The target is a DUF59 domain-containing protein from Nitrososphaerota: MDKEKVLDQIWENLSYVIDPEVGVSILDLNLVQKLELSDDGTVNIEVRMTTPACPAMLAYQLANDVVEALKKVPEVKKINFKLLDHYMADQINEAIKESLEEKPA

The starting design is an 80-residue minibinder: SEEEEIEREFNEVMAEVFRLLNRLRRKIKREGDEELARKLRELERAFMELADLYEEADLEGKKEIIKKMKEIVERELKEN

In silico complex, binder last:
Amino acid sequence: MDKEKVLDQIWENLSYVIDPEVGVSILDLNLVQKLELSDDGTVNIEVRMTTPACPAMLAYQLANDVVEALKKVPEVKKINFKLLDHYMADQINEAIKESLEEKPA
Amino acid sequence: SEEEEIEREFNEVMAEVFRLLNRLRRKIKREGDEELARKLRELERAFMELADLYEEADLEGKKEIIKKMKEIVERELKEN
């Protein structure tokens, strides 16, 4: 794959993900702490929250918005997602991991 | 303490809520079920409201909210 082109598309899709507490793109807030794309289409992404105590449902929604933005990129074959700096991060990360590990029938 | 136990129970039920919601999201995507999609949005709103109420509730109210959240999760897992 052309990794530079795919990364550009990933960053463009992530630019539309809005932090629901602040109302601006997570890129404008520098919330993406890690983004790595492997040749096999695996993405490793780590996203932090601006407020560790923000409502858990909002953090859950943000995590899913990030994952959905990555899924829209055809070259992305596997997603390793980690939410940082939130009091419910462990619970959110486990639910996202379980959802991503389930395969379509 | 009793307060610490209630916070642990709340964290546990929220984990179950997240698992339920993700299960429904996958089912909607797989089956294209618009009625279930509307139910998912209603559930997300309901759990958000319950979590907000939990933050403001006294100890007995927190217990009642946790119980209600558990009942919703159990009901939806049986139906879906």
């Amino acid at each position: 794959m052309d990794k530079e082109k795919v990364l550009d598309q990933i960053w463009e899709n992530l630019s539309y993900v809005i932090d629901p507490e602040v109302g601006v793109s997570i890129l404008d807030l520098n919330l993406v702490q890690k983004l790595e794309l492997s040749d096999d289409g695996t993405v490793n992404i780590e996203v932090r929250m601006t407020t560790p105590a923000c409502p858990a449902m909002l953090a859950y929604q943000l995590a899913n918005d990030v994952v959905e933005a990555l899924k829209k990129v055809p070259e992305v074959k596997k997603i390793n997602f980690k939410l940082l700096d939130h009091y419910m991060a462990d619970q959110i990360n486990e639910a996202i991991k379980e959802s991503l590990e389930e395969k379509p029938a | 303490s009793e307060e610490e136990e209630i916070e642990r129970e709340f964290n546990e039920v929220m984990a179950e809520v997240f698992r339920l919601l993700n299960r429904l999201r996958r089912k909607i995507k797989r089956e294209g079920d618009e009625e279930l999609a509307r139910k998912l949005r209603e559930l997300e709103r309901a759990f958000m409201e319950l979590a907000d109420l939990y933050e403001e509730a006294d100890l007995e109210g927190k217990k009642e909210i946790i119980k209600k959240m558990k009942e919703i999760v159990e009901r939806e897992l049986k139906e879906n």

The site is largely helical. Target residues Ala56, Met57, Tyr60, Met88, Ile92 and Ala95 offer a mostly nonpolar surface, accompanied by polar groups such as Asn64, Glu68, Ser99 and Glu102. The binder meets it with its first two helices. All structures and binding outcomes here are computational predictions, not measured by experiment. Each variant is made from, and compared with, the incumbent, the best design so far.

## Variant 1

R19Y with L21Y is expected to reduce affinity greatly. In binder helix 1, Leu21 rests against target Met57 and Tyr60, while Arg19 grazes target Ala95 and Glu98. The variant cannot be placed reliably; tyrosine may be too bulky for the leucine's space.

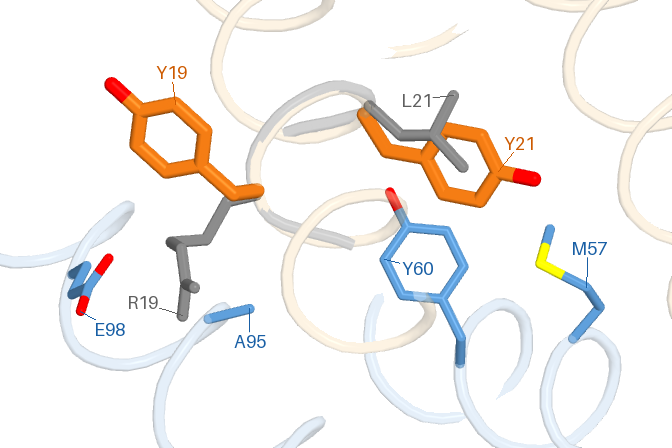
L21Y and R19Y overlaid on the incumbent's pose, with old side chains gray, new ones orange, and target Met57, Tyr60, Ala95 and Glu98 blue. Each close-up shows one of several predicted models, with close polar atoms joined by dashes; only those that persist from model to model count as bonds in the text.

## Variant 2

R19K with M48F gives a large predicted loss. Met48, in binder helix 2, lies against target Met57 and Leu58, where a rigid ring may fit poorly. No dependable complex emerges, so the charge-preserving replacement at position 19 cannot be excluded as a cause.

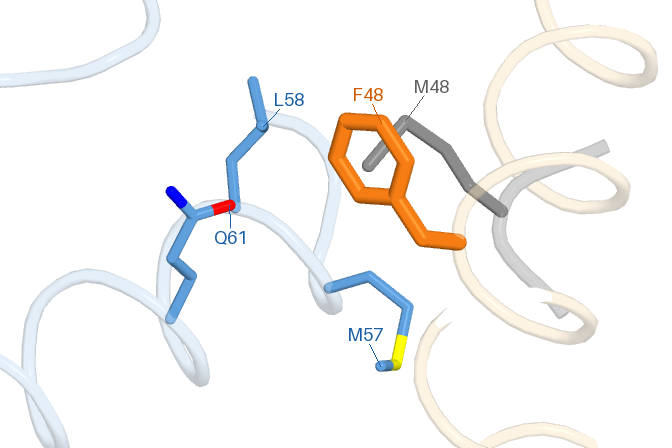
M48F beside target Met57, Leu58 and Gln61.

## Variant 3

Predicted affinity decreases sharply with F18D and E44Q. Binder Phe18 contacts target Ala56, Tyr60, Gln91 and Ile92, and binder Glu44 touches target Met57. The new arrangement is uncertain, but burying a carboxylate in place of the ring is probably costly.

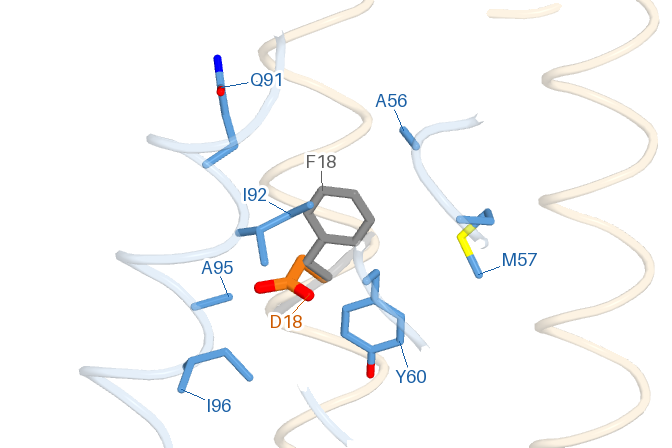
F18D overlaid on the incumbent's pose, among target Ala56, Tyr60, Gln91 and Ile92.

## Variant 4

F18S with K29Q is predicted to diminish binding severely. Glutamine removes a positive binder charge near target Lys71, yet no convincing complex forms. Serine presumably leaves much of the phenylalanine's space empty.

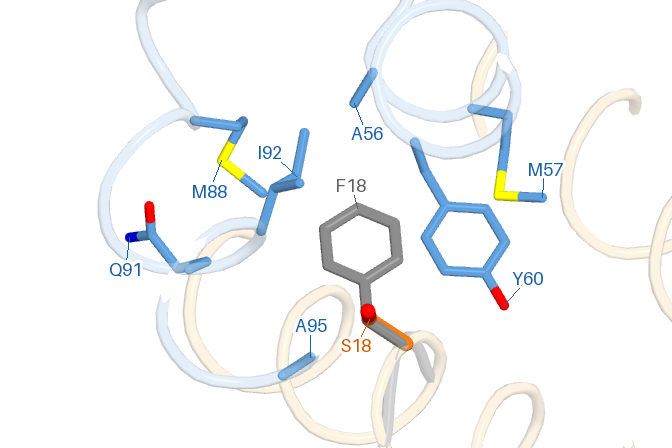
F18S superimposed on the incumbent's pose, with target Ala56, Tyr60, Gln91 and Ile92.

## Variant 5

R26S and F47W bring a large predicted loss. Binder Arg26 touches target Ser99 and forms a salt bridge with target Glu102, which serine cannot reproduce. Binder Phe47 only brushes target Met57, so tryptophan might instead disturb the binder's own packing. The variant's position is too uncertain to tell.

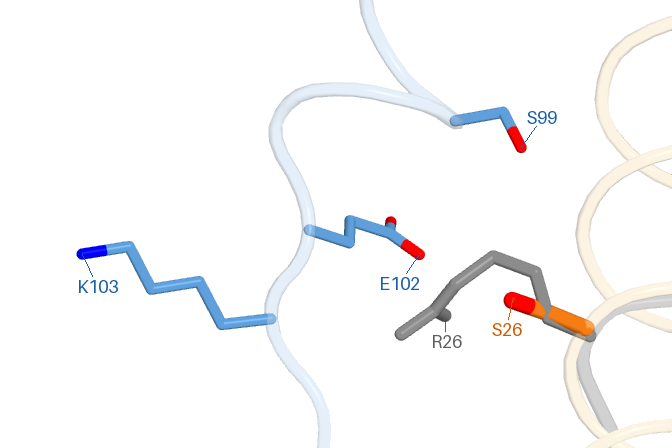
R26S overlaid on the incumbent's pose, near target Ser99, Glu102 and Lys103.

## Variant 6

N11S with K29I is expected to reduce affinity. Binder Ser11 keeps little of the asparagine's contact with target Met88, and Ile29 removes the charge near target Lys71 without finding a steady partner. Binder Asn22 also shifts a hydrogen bond from target Tyr60 to Ser99 and leaves the tyrosine ring. These losses may outweigh new contacts with target Met57 and Ala95.

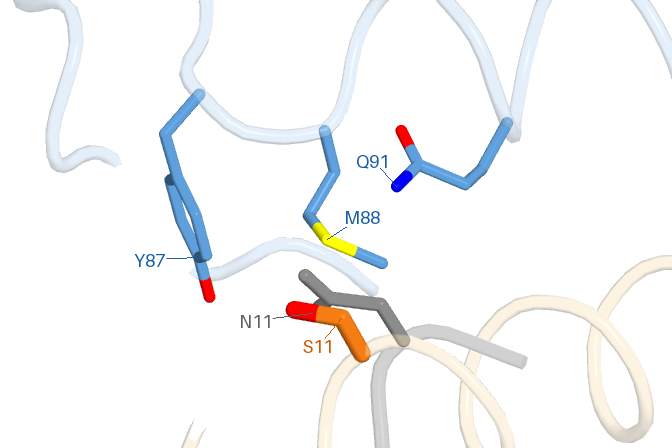
N11S beside target Tyr87, Met88 and Gln91.

## Variant 7

With L21K and R26Y, predicted affinity decreases steeply. Lysine brings a charge to the nonpolar contact with target Met57 and Tyr60, and tyrosine cannot keep the salt bridge to target Glu102. Either could explain why no clear binding mode appears.

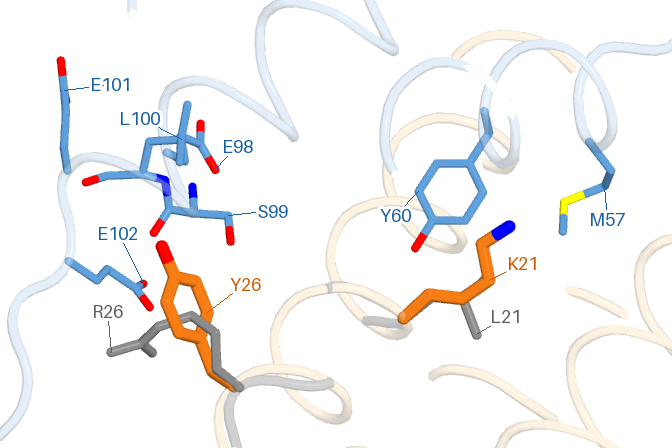
R26Y and L21K laid onto the incumbent's pose, with target Met57, Tyr60, Ser99 and Glu102.

## Variant 8

F18L with R25Y is predicted to diminish binding greatly. Leucine stays nonpolar but may not span target Tyr60 and Ile92 as the ring does. Tyrosine also replaces the arginine lying against target Asn64, and with the complex unresolved, the effects cannot be separated.

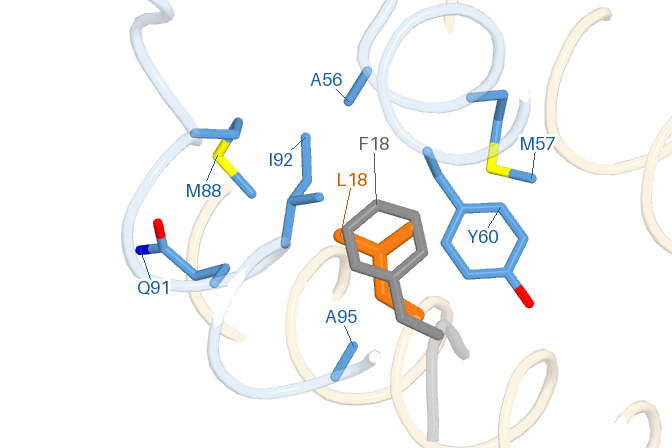
F18L among target Ala56, Tyr60, Gln91 and Ile92.

## Variant 9

K29L and E44R produce a large predicted loss. One removes the binder's charge near target Lys71; the other reverses a charge beside target Met57. The variant has no trustworthy placement, and the old contacts do not explain so large an effect.

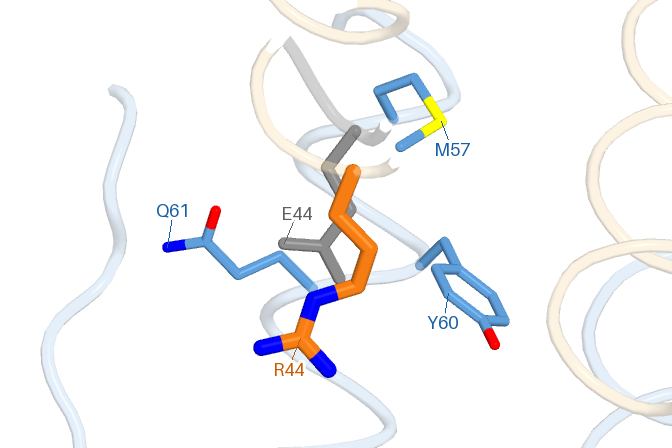
E44R near target Met57, Tyr60 and Gln61.

## Variant 10

N11A with M48S is expected to enhance affinity, and both replacements are carried forward. Binder Ala11 retains contact with target Met88, while Ser48 keeps target Met57 but gives up Leu58. Binder Phe18 also loses touch with target Ala56, so the contacts do not account for the gain. Alanine's preference for helices may contribute.

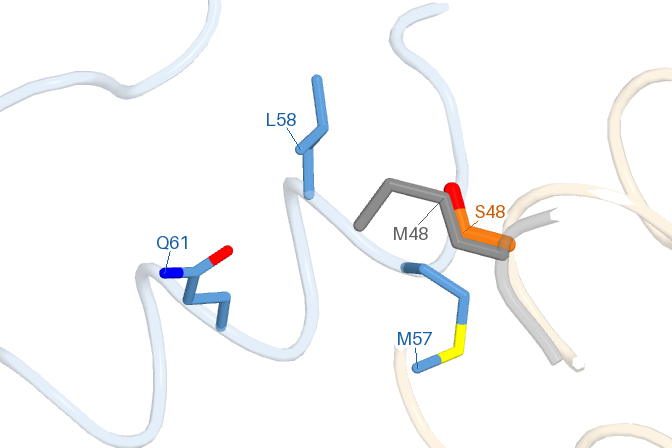
M48S beside target Met57, Leu58 and Gln61.

## Variant 11

With M14F and F47A, predicted affinity decreases greatly. Flexible binder Met14, against target Met88, becomes a rigid ring, while position 47 loses its ring near target Met57. No reliable complex results, perhaps through crowding at one position or a cavity at the other.

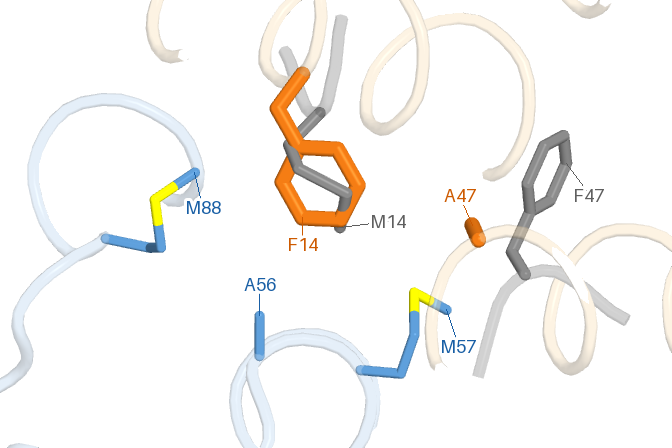
M14F and F47A with target Ala56, Met57 and Met88.

## Variant 12

N22L with D52V gives a large predicted gain, and this variant becomes the incumbent. Binder Asn22 hydrogen-bonds to target Tyr60 and the backbone of Ala95. Leucine gives up those bonds and nestles among target Tyr60, Asn64, Ala95, Ile96 and Ser99, while binder Glu44 gains a hydrogen bond to the tyrosine. Binder Val52 has no steady target contact, so broader nonpolar packing at position 22 is the likelier cause, although neither replacement is tested alone.

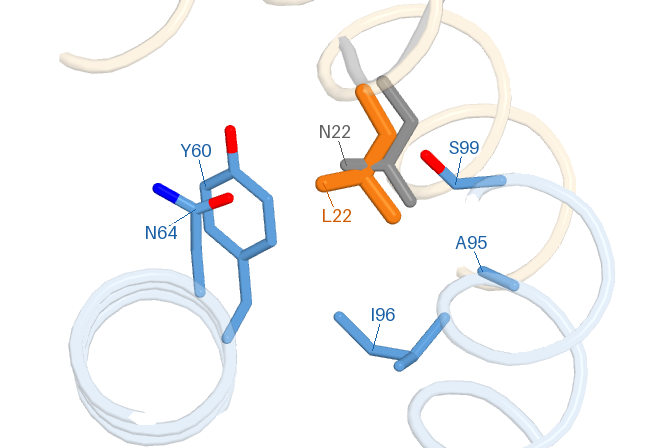
N22L among target Tyr60, Asn64, Ala95, Ile96 and Ser99.

## Variant 13

F18K with F47W is expected to reduce affinity severely. Lysine puts a charge where the binder's ring meets target Tyr60, Gln91 and Ile92, and tryptophan enlarges a side chain now resting on target Met57. The geometry becomes uncertain, and both may be responsible.

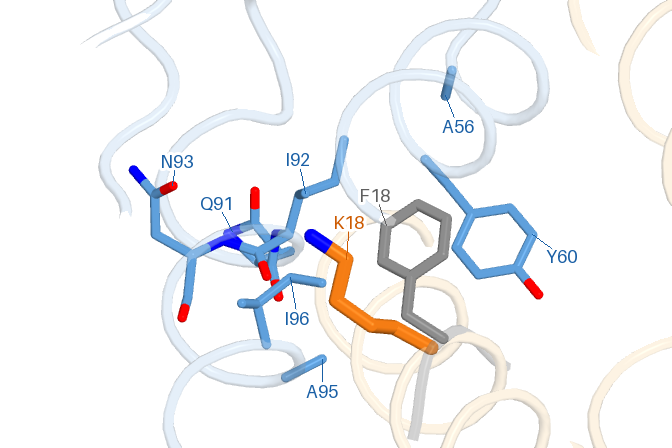
F18K overlaid on the incumbent's pose, among target Tyr60, Gln91 and Ile92.

## Variant 14

E44N and E55I lead to a large predicted loss. Asparagine may be too short to keep binder Glu44's hydrogen bond to target Tyr60, whereas binder Glu55 only skims target Tyr87. Without a credible model of the complex, this reading is tentative.

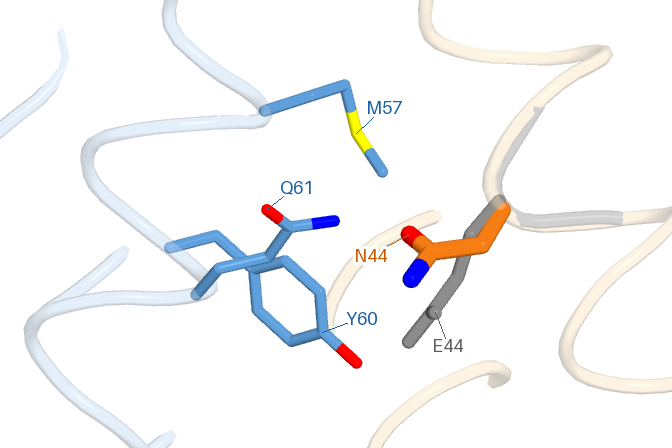
E44N superimposed on the incumbent's pose, near target Met57, Tyr60 and Gln61.

## Variant 15

V17L with R26H is predicted to diminish binding. Binder Leu17 reaches target Met57 more fully than valine does, and His26 hydrogen-bonds to target Ser99. The salt bridge to target Glu102 disappears, however, and may be worth more than both additions.

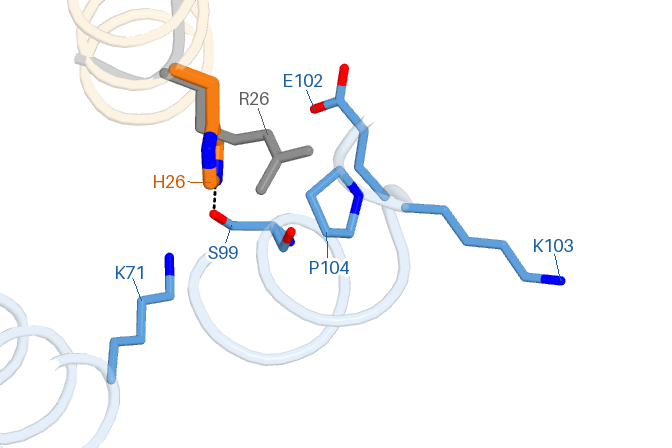
R26H near target Lys71, Ser99 and Glu102.

## Variant 16

With L21R and L22V, predicted affinity decreases sharply. Both binder leucines lean on target Tyr60. Arginine introduces charge, while valine is shorter, less suited to a helix and perhaps unable to reach target Ile96. The variant finds no well-defined position.

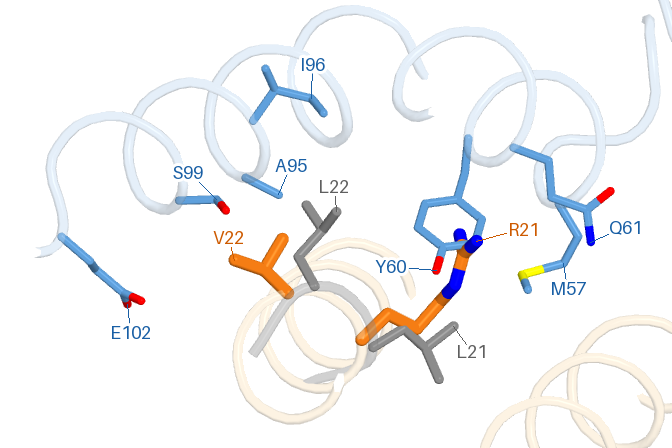
L22V and L21R laid onto the incumbent's pose, with target Met57, Tyr60, Ala95 and Ile96.

## Variant 17

R25Q with A51E is predicted to boost binding, and both replacements are kept. Binder Arg25 hydrogen-bonds to target Tyr60 and touches Asn64; glutamine instead hydrogen-bonds to target Asn64 and Glu68. Binder Ala51 has no steady partner, but glutamate lies against target Pro55 and Ala56 and hydrogen-bonds to the backbone of Ala56 and Met57. Free backbone NH groups at the start of a helix generally suit a carboxylate. Binder Phe18 regains target Ala56, while binder Glu44 lets go of target Tyr60. Either set of new hydrogen bonds could underlie the gain.

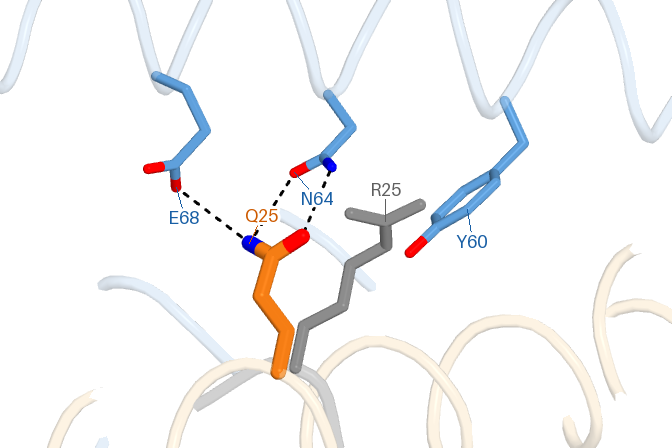
R25Q beside target Tyr60, Asn64 and Glu68.

## Variant 18

E44K with S48V gives a predicted loss. Binder Lys44 trades a marginal contact with target Met57 for a hydrogen bond to target Gln61, and Val48 touches target Met57 as serine does. These contacts leave the result unexplained.

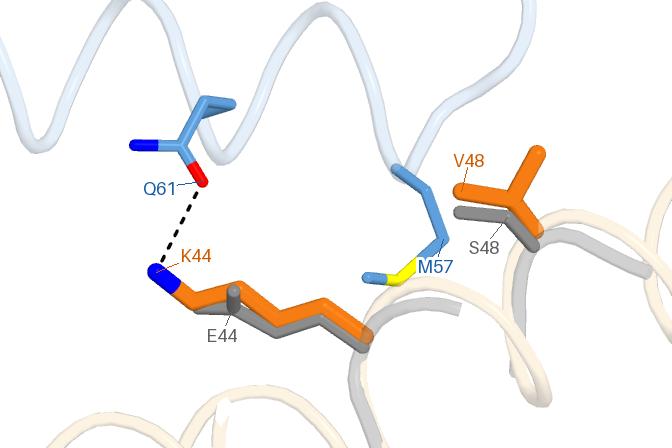
E44K and S48V beside target Met57 and Gln61.

## The resulting design

The best design is variant 17, which carries N11A, N22L, R25Q, M48S, A51E and D52V and shows a large predicted gain over the start: SEEEEIEREFAEVMAEVFRLLLRLQRKIKREGDEELARKLRELERAFSELEVLYEEADLEGKKEIIKKMKEIVERELKEN

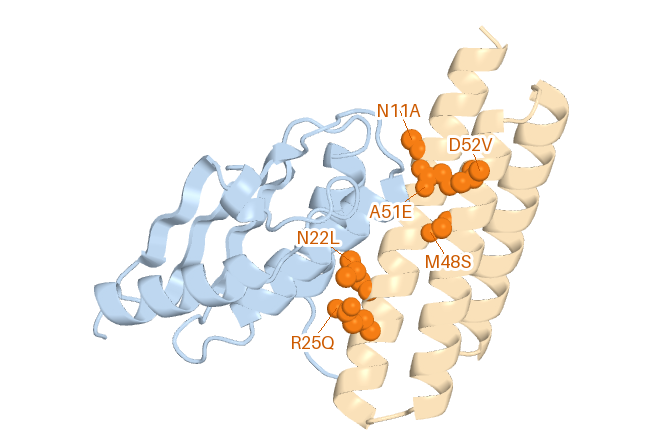
The whole final complex, with the target pale blue, the binder pale orange and side chains that differ from the start as orange spheres.

## What the target asks of a binder

The predictions favor a nonpolar core on binder helix 1: methionine at 14 against target Met57 and Met88, phenylalanine at 18 against target Tyr60 and Ile92, and leucines at 21 and 22 around the same tyrosine. From helix 2, Phe47 and a small Ser48 also meet target Met57.

Around this core they favor matched polar groups: glutamine at 25 for target Asn64 and Glu68, arginine at 26 for target Glu102, and glutamate at 51 for the target backbone at Ala56 and Met57. In the final model, binder Arg19 also forms salt bridges with target Glu94 and Glu98, and binder Lys29 with target Glu68, despite nearby target Lys71.

Because replacements come in pairs, the cautions are inferences. The predictions disfavor charged or smaller residues at 18, charge or a bulky ring at 21, tryptophan or alanine at 47, and loss of the salt bridge at 26. Every variant replacing binder Lys29 or Glu44 also fares worse, so the predictions favor retaining both.